# Reshaping a nanobody against a bacterial translation initiation factor

The target, a bacterial translation initiation factor: MAKLRIEKAGRGGKTVTVVDGLPRNEVFLRELLQELKRACGCGGAVRETAIELQGDLRDRVRDHLTGKGHAVKG

The starting nanobody: QVQLQESGGGLVQAGGSLRLSCAVSGSSGELLSMDWYRQAPGKQRELVASLVWGVFKLYADSVKGRFTITRDNAKNTVYLQMNSLKPEDTAVYYCHALRRDEYDSSRQVDYWGQGTQVTVSS

Backbone model:
Amino acid sequence: MAKLRIEKAGRGGKTVTVVDGLPRNEVFLRELLQELKRACGCGGAVRETAIELQGDLRDRVRDHLTGKGHAVKG
Amino acid sequence: QVQLQESGGGLVQAGGSLRLSCAVSGSSGELLSMDWYRQAPGKQRELVASLVWGVFKLYADSVKGRFTITRDNAKNTVYLQMNSLKPEDTAVYYCHALRRDEYDSSRQVDYWGQGTQVTVSS
């Protein structure tokens, strides 16, 4: 199950959306990152088994993943 | 304890088809993905197909359009349908499961089958 949360980068830092709990599968992580960047119109990166996206994008990420049939927390 | 048992390998002519099966027994933690890997002699094991979270299907470029991963939840079995086989598909095929550890949700554990040989003759 994917888990969504918000973080702030440093003091006065910008909001990032963290998509956590992702399977340790390099092809999947890379493909999901590209899909989310397209769906959300944002920058992002894979961090170990998580994806960081620039902005508060929890609702868009939830809609994308649930639209594909996967349950999401957060 | 999770156990994976592959079947369906064999010798087939180029252009032919095979269907591999992977029977899964045991249960431990959240199932993250079911995957097929293959390894040809002298080469590294490579991902062939993945079924992630039971819904996302991923394929290596070399097999797209020819191979299909599916799952029968009632039989707890994952399949790899291999069509239009080429000599380059000759390898030992391994079933793989990725599961979240039951006690430490930050850990993901790999489970491997013993492999089944696929040989495609020209």
């Amino acid at each position: 199950m994917a888990k969504l949360r918000i973080e702030k980068a440093g003091r006065g830092g910008k909001t990032v959306t963290v998509v956590d709990g992702l399977p340790r599968n390099e092809v999947f992580l890379r493909e999901l990152l590209q899909e989310l960047k397209r769906a959300c119109g944002c920058g992002g990166a894979v961090r170990e088994t998580a994806i960081e996206l620039q902005g508060d994008l929890r609702d868009r990420v939830r809609d994308h993943l649930t639209g594909k049939g996967h349950a999401v927390k957060g | 304890q999770v156990q994976l048992q592959e079947s369906g390998g064999g010798l087939v002519q180029a252009g032919g088809s095979l269907r591999l099966s992977c029977a899964v027994s045991g249960s431990s933690g959240e199932l993250l993905s079911m995957d097929w890997y293959r390894q040809a002699p002298g080469k590294q094991r490579e991902l062939v197909a993945s079924l992630v979270w039971g819904v996302f299907k991923l394929y290596a470029d070399s097999v797209k359009g020819r191979f299909t991963i599916t799952r029968d939840n009632a039989k707890n079995t994952v399949y790899l349908q291999m069509n239009s086989l080429k000599p380059e598909d000759t390898a030992v095929y391994y079933c793989h499961a990725l599961r979240r550890d039951e006690y430490d949700s930050s850990r993901q554990v790999d489970y491997w089958g013993q492999g089944t040989q696929v040989t495609v003759s020209s």

Both chains are numbered sequentially, without an antibody numbering scheme. The target site centres on the loop G21–N25 and a helical face carrying V27, F28, E31 and E35, flanked by the N-terminus and a loop containing H70. The nanobody meets it mainly through CDR2 and CDR3.

All structures here are computed, and each change in binding is a model's estimate rather than a measurement. Every mutant is built on, and compared with, the current lead, initially the starting nanobody. Replacements always refer to the binder.

## S50I + V52L

What happens when two CDR2 side chains grow?

Result: The pair is predicted to diminish binding sharply. S50 hydrogen-bonds to the target's N25, which isoleucine cannot do. L52 keeps valine's contacts with target P23 and F28, but binder W53 leaves F28 and binder L58 leaves V27. The lost hydrogen bond and disturbed packing may both contribute.

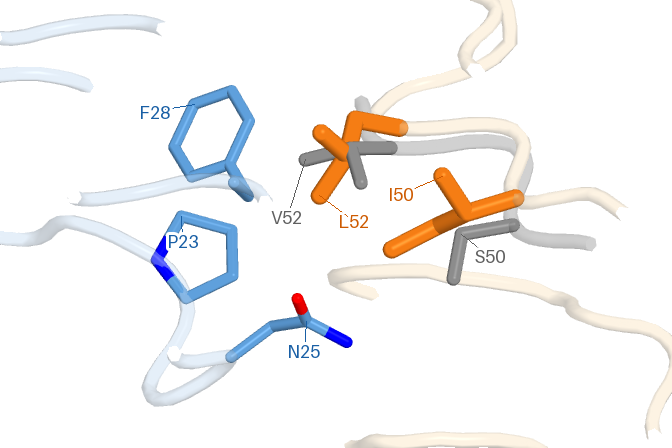
S50I + V52L beside target P23, N25 and F28, with old side chains gray, new ones orange and target residues blue. Dashes in these pictures mark polar contacts in a single prediction; the discussion ignores those that don't recur across predictions.

## L31A + W53L

And when two side chains shrink?

Result: This mutant is predicted to diminish binding. Position 31 in CDR1 has no steady target contact either way. In CDR2, W53 spans the target's A2, L22, P23, F28 and H70, while leucine reaches only P23 and H70. Either replacement could be responsible.

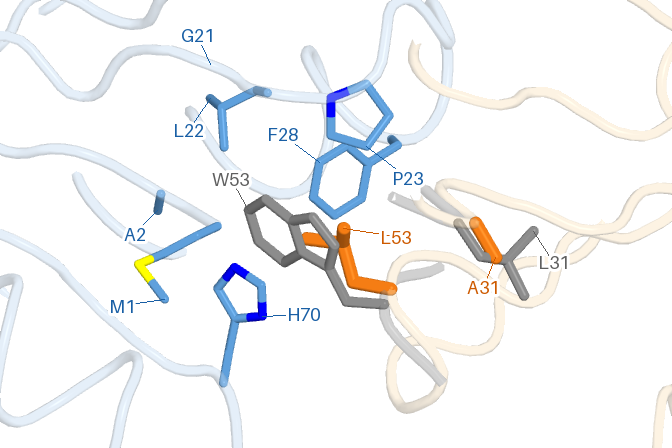
L31A + W53L with target A2, L22, P23, F28 and H70.

## V52F + R99Y

What do two new aromatic rings do?

Result: Predicted binding is essentially unchanged, so the current lead stays. F52 adds contact with target N25, and binder R100 now rests against G21, but S50 loses its hydrogen bond to N25. Gains and losses may cancel. Position 99 in CDR3 makes no steady contact with either side chain.

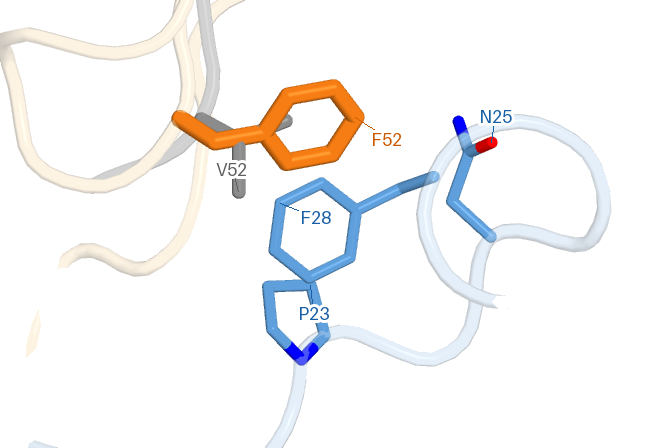
V52F beside target P23, N25 and F28.

## L32I + R100F

How does an isomer swap in CDR1 combine with a ring in CDR3?

Result: Together they are predicted to diminish binding. Binder I32 still touches target P23. F100 lies against G21 in place of arginine's hydrogen bond to that backbone. Binder S50 also loses N25 and W53 loses P23, so the cost may be spread across the interface.

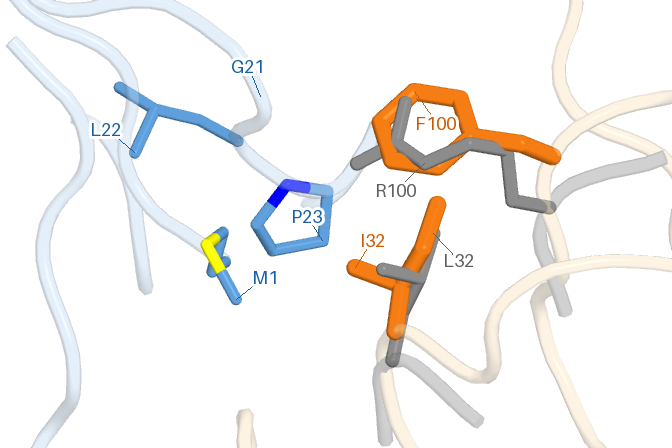
L32I + R100F near target G21, L22 and P23.

## E30G + V52L

What if leucine at 52 comes with glycine in CDR1?

Result: The combination is predicted to diminish binding greatly. E30 hydrogen-bonds to the backbone of target M1, whereas glycine makes no steady contact and may loosen the loop. L52 touches P23, F28 and now N25, so the visible loss is at position 30.

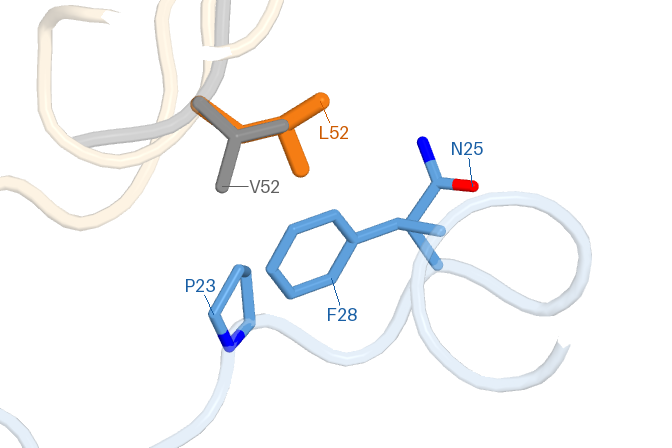
V52L with target P23, N25 and F28.

## F56R + K57R

How does the site respond to two arginines in CDR2?

Result: They are predicted to boost binding, and this mutant becomes the current lead. F56 lies against target F28 and K68. R56 keeps F28, reaches H70 and forms salt bridges with E31 and E35, while binder W53 gains M1. Arginine's long chain and charged tip plausibly suit this aromatic and acidic surface. Position 57 makes no steady contact, though its effect is not isolated.

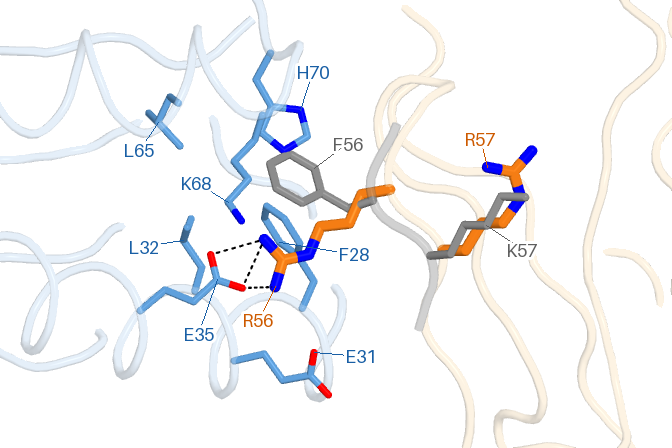
F56R + K57R near target F28, E31, E35, K68 and H70.

## E30I + R100N

What follows from replacing a charged residue in both CDR1 and CDR3?

Result: This is predicted to diminish binding steeply. Neither new residue holds a steady contact, so the hydrogen bonds to the target backbone at M1 and G21 vanish. Binder W53 also loses M1, and R56 loses E31. Both mutants lacking E30 fare badly, suggesting that it helps hold the target's N-terminus.

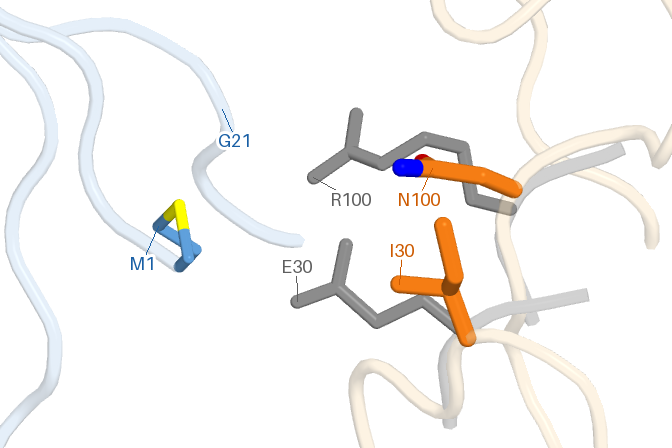
E30I + R100N beside target M1 and G21.

## L98E + Q108E

What do two glutamates in CDR3 bring?

Result: They are predicted to diminish binding severely, and the complex cannot be placed with confidence. In the current lead, L98 and Q108 both lie against target P23 and R24, and Q108 hydrogen-bonds to the backbone of L22 and R24. Glutamate might complement R24, but burying charge is costly, and it lacks glutamine's hydrogen-bond donor.

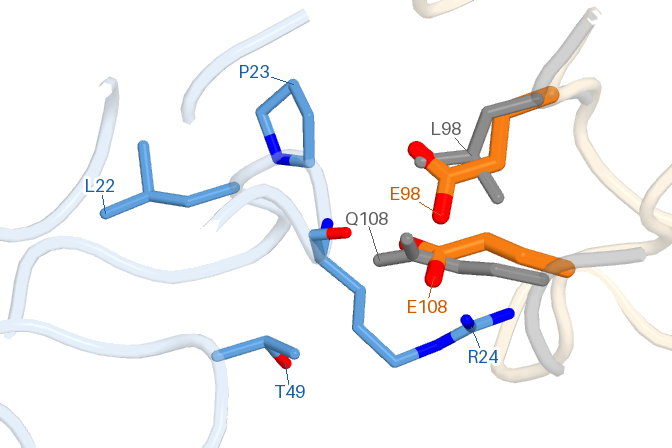
L98E + Q108E laid onto the current lead's pose, near target L22, P23 and R24.

## W53N + V55H

How do two polar side chains fare in CDR2?

Result: The pair is predicted to diminish binding heavily. N53 trades tryptophan's broad packing for a hydrogen bond to target H70. H55, like valine, only grazes the loop around target G69. Binder E30 loses its bond to M1, and R56 leaves H70. Position 53 probably needs a nonpolar side chain.

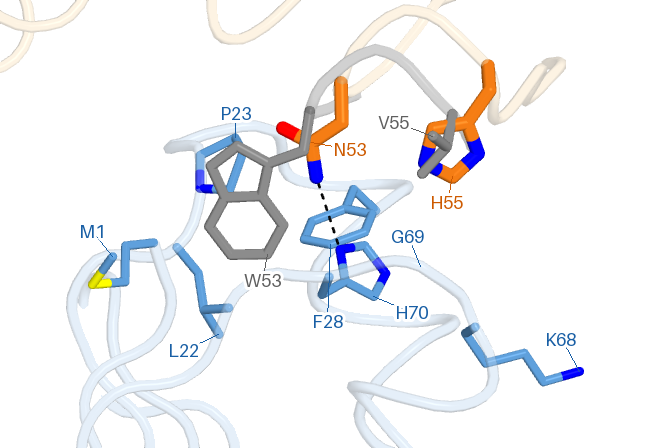
W53N + V55H with target P23, F28, G69 and H70.

## V52L + W53L + R99Y + R100L

What happens when CDR2 and CDR3 each take two replacements?

Result: The set is predicted to boost binding and becomes the current lead. L52 covers target P23, N25 and F28, while L53 keeps only P23 and H70. Binder V55 settles against G69 and H70, and E30 against M1. Y99 makes no steady contact, and L100 gives up the G21 hydrogen bond, merely brushing K3. Binder L47 loses V27, and R56 loses E31.

Both V52L and W53L appeared in weaker predicted binders, so context matters. Perhaps a larger residue at 52 fits better beside a smaller one at 53, but no single replacement can claim the gain.

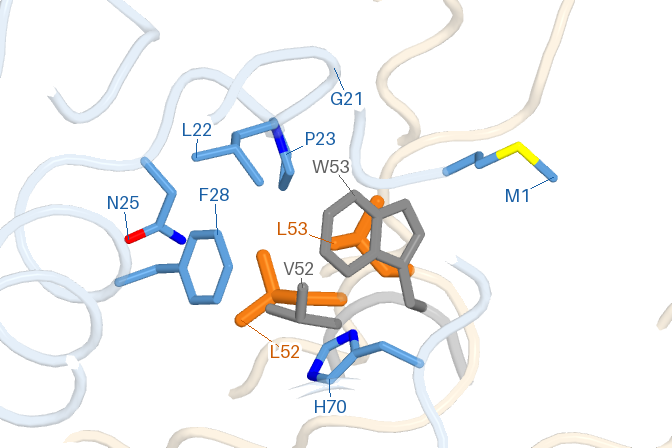
V52L + W53L beside target P23, N25, F28 and H70.

## L53W + R56F

What if two starting residues return to CDR2?

Result: Their return is predicted to diminish binding sharply. W53 again spreads widely, over target A2, L22, P23, F28, L32 and H70. F56 touches F28 and H70 but cannot form the E35 salt bridge, and binder V55 loses G69. More contact need not mean a better fit: the lost charge pair, or crowding beside binder L52, may outweigh it.

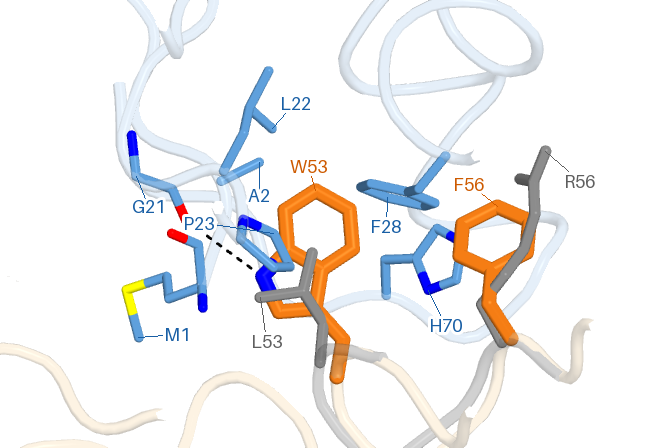
L53W + R56F with target L22, P23, F28 and H70.

## D104N + S105P

What about two CDR3 positions with no steady target contact?

Result: These replacements are predicted to boost binding, giving a new current lead. Neither gains a contact, and binder Q108 loses the hydrogen bond from its own backbone to target R24. The contacts do not explain the gain, although proline might stiffen the loop.

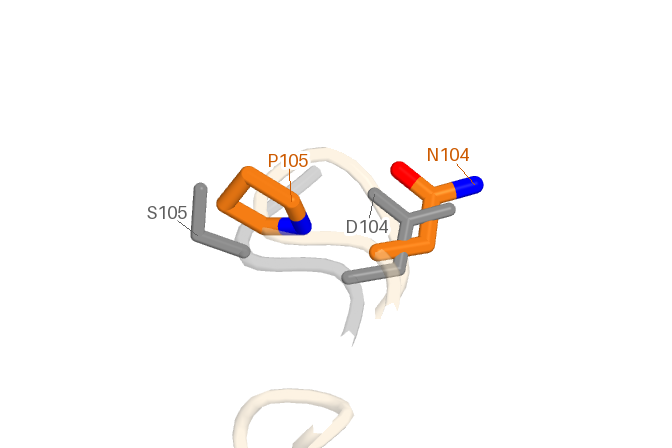
D104N + S105P, with no target residue close enough to be drawn.

## L32M + L52F + L53V + L98E

What comes of replacing four binder leucines around target P23?

Result: The mutant is predicted to diminish binding drastically and has no reliable docking geometry. All four leucines touch P23 in the current lead, forming a nonpolar cradle. A charge at 98 is again a suspect, but the three changes in shape could matter too.

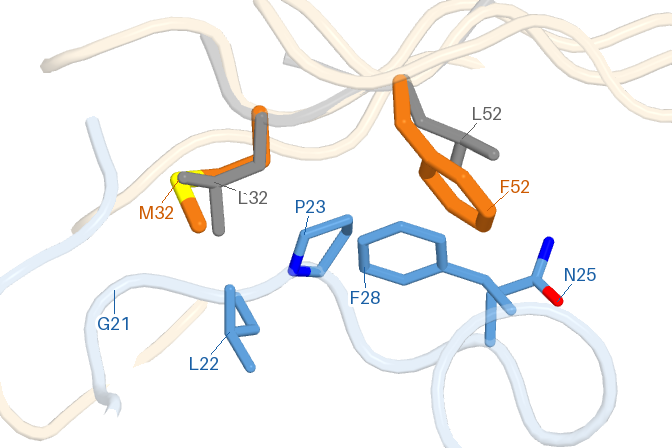
L32M + L52F laid onto the current lead's pose, near target P23, N25 and F28.

## V55N + L58V + L100E + Q108R

How does a mix of size and charge changes play out?

Result: This mix is predicted to diminish binding greatly, leaving the pose uncertain. Binder V55 had covered target G69 and H70, and L58 had covered V27 and F28, so polarity at one and shortening at the other may weaken packing. R108 could clash with or repel target R24. Position 100 had little contact to lose.

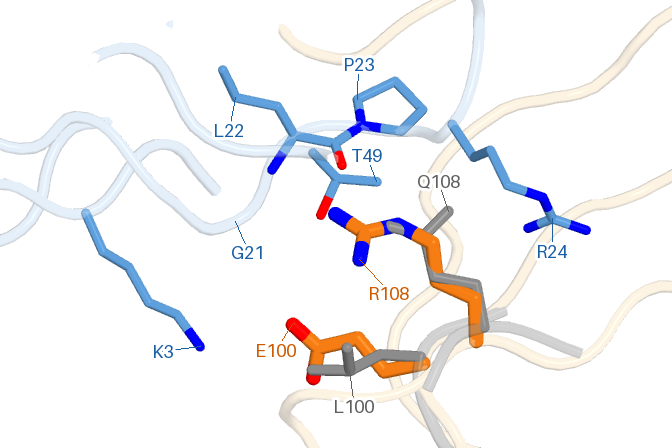
L100E + Q108R laid onto the current lead's pose, near target K3, L22, P23 and R24.

## L32F + D110E

What if two side chains grow while keeping their chemical character?

Result: Even this is predicted to diminish binding severely, and no dependable complex emerges. Binder L32 had touched target P23, and D110 had formed a salt bridge with R24. A ring may be too bulky, or the longer acid may misplace its charge.

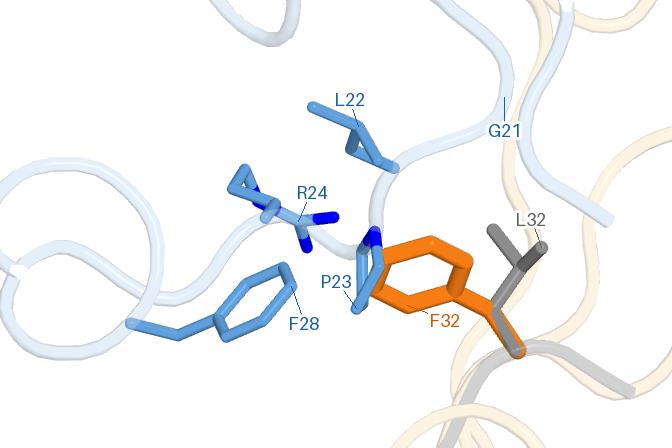
L32F laid onto the current lead's pose, near target P23, R24 and F28.

## S50Q + R56N

How do two amides behave in CDR2?

Result: They are predicted to diminish binding. Q50 preserves the hydrogen bond to target N25. N56 keeps F28 but loses the E35 salt bridge, and binder L58 slips off F28. Binder E30 gains a salt bridge with K3 and Q108 regains its backbone bond to R24, apparently without compensating.

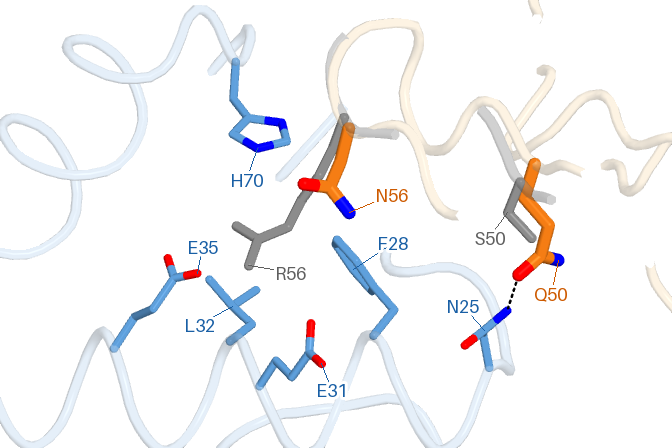
S50Q + R56N beside target N25, F28, E31 and E35.

## L58K + Q108I

What if a nonpolar position turns charged and a polar one turns nonpolar?

Result: The exchange is predicted to diminish binding steeply, with no trustworthy pose. Lysine would bring charge to the target's hydrophobic V27 and F28. Isoleucine cannot make Q108's side-chain hydrogen bonds to the backbone of target L22 and R24. Either mismatch could explain the drop.

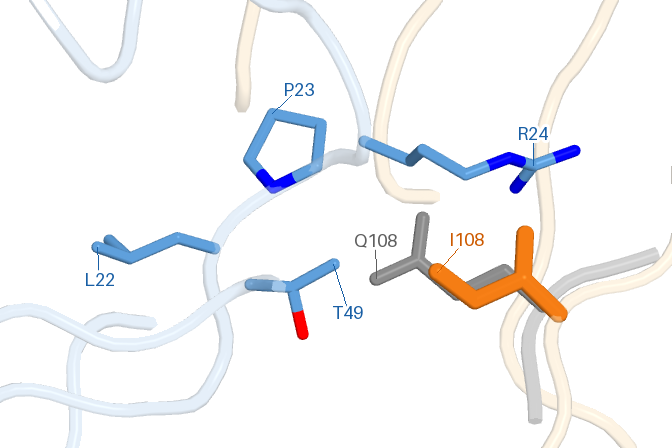
Q108I laid onto the current lead's pose, near target L22, P23 and R24.

## The best design

The best design carries V52L + W53L + F56R + K57R + R99Y + R100L + D104N + S105P. It has a confidently modelled interface and is predicted to bind far better than the start.

Its sequence: QVQLQESGGGLVQAGGSLRLSCAVSGSSGELLSMDWYRQAPGKQRELVASLLLGVRRLYADSVKGRFTITRDNAKNTVYLQMNSLKPEDTAVYYCHALYLDEYNPSRQVDYWGQGTQVTVSS

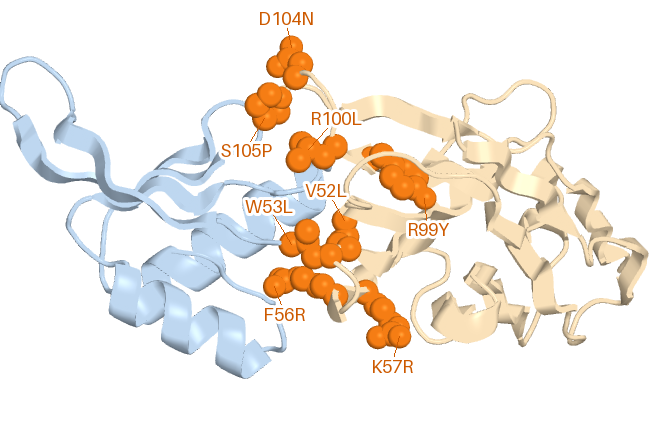
The whole final complex, with the target pale blue, the binder pale orange and side chains that differ from the start as orange spheres.

## What this target wants

The predictions favor nonpolar packing around target P23, F28 and H70, supplied by binder leucines at 32, 52, 53, 58 and 98 and valine at 55. Around that core they favor well-placed polar partners: binder R56 for target E35, D110 for R24, S50 for N25, E30 for the M1 backbone, and Q108 for the backbone of L22 and R24. Asparagine and proline at binder 104 and 105 are favored as a pair, for reasons that remain unclear.

The models argue against charge at binder 58 or 98, polar residues at 53 or 55, extra bulk at 32, and replacing E30, R56 or Q108. Because every mutant combines replacements, these preferences are inferences, and each is best judged together with its neighbours.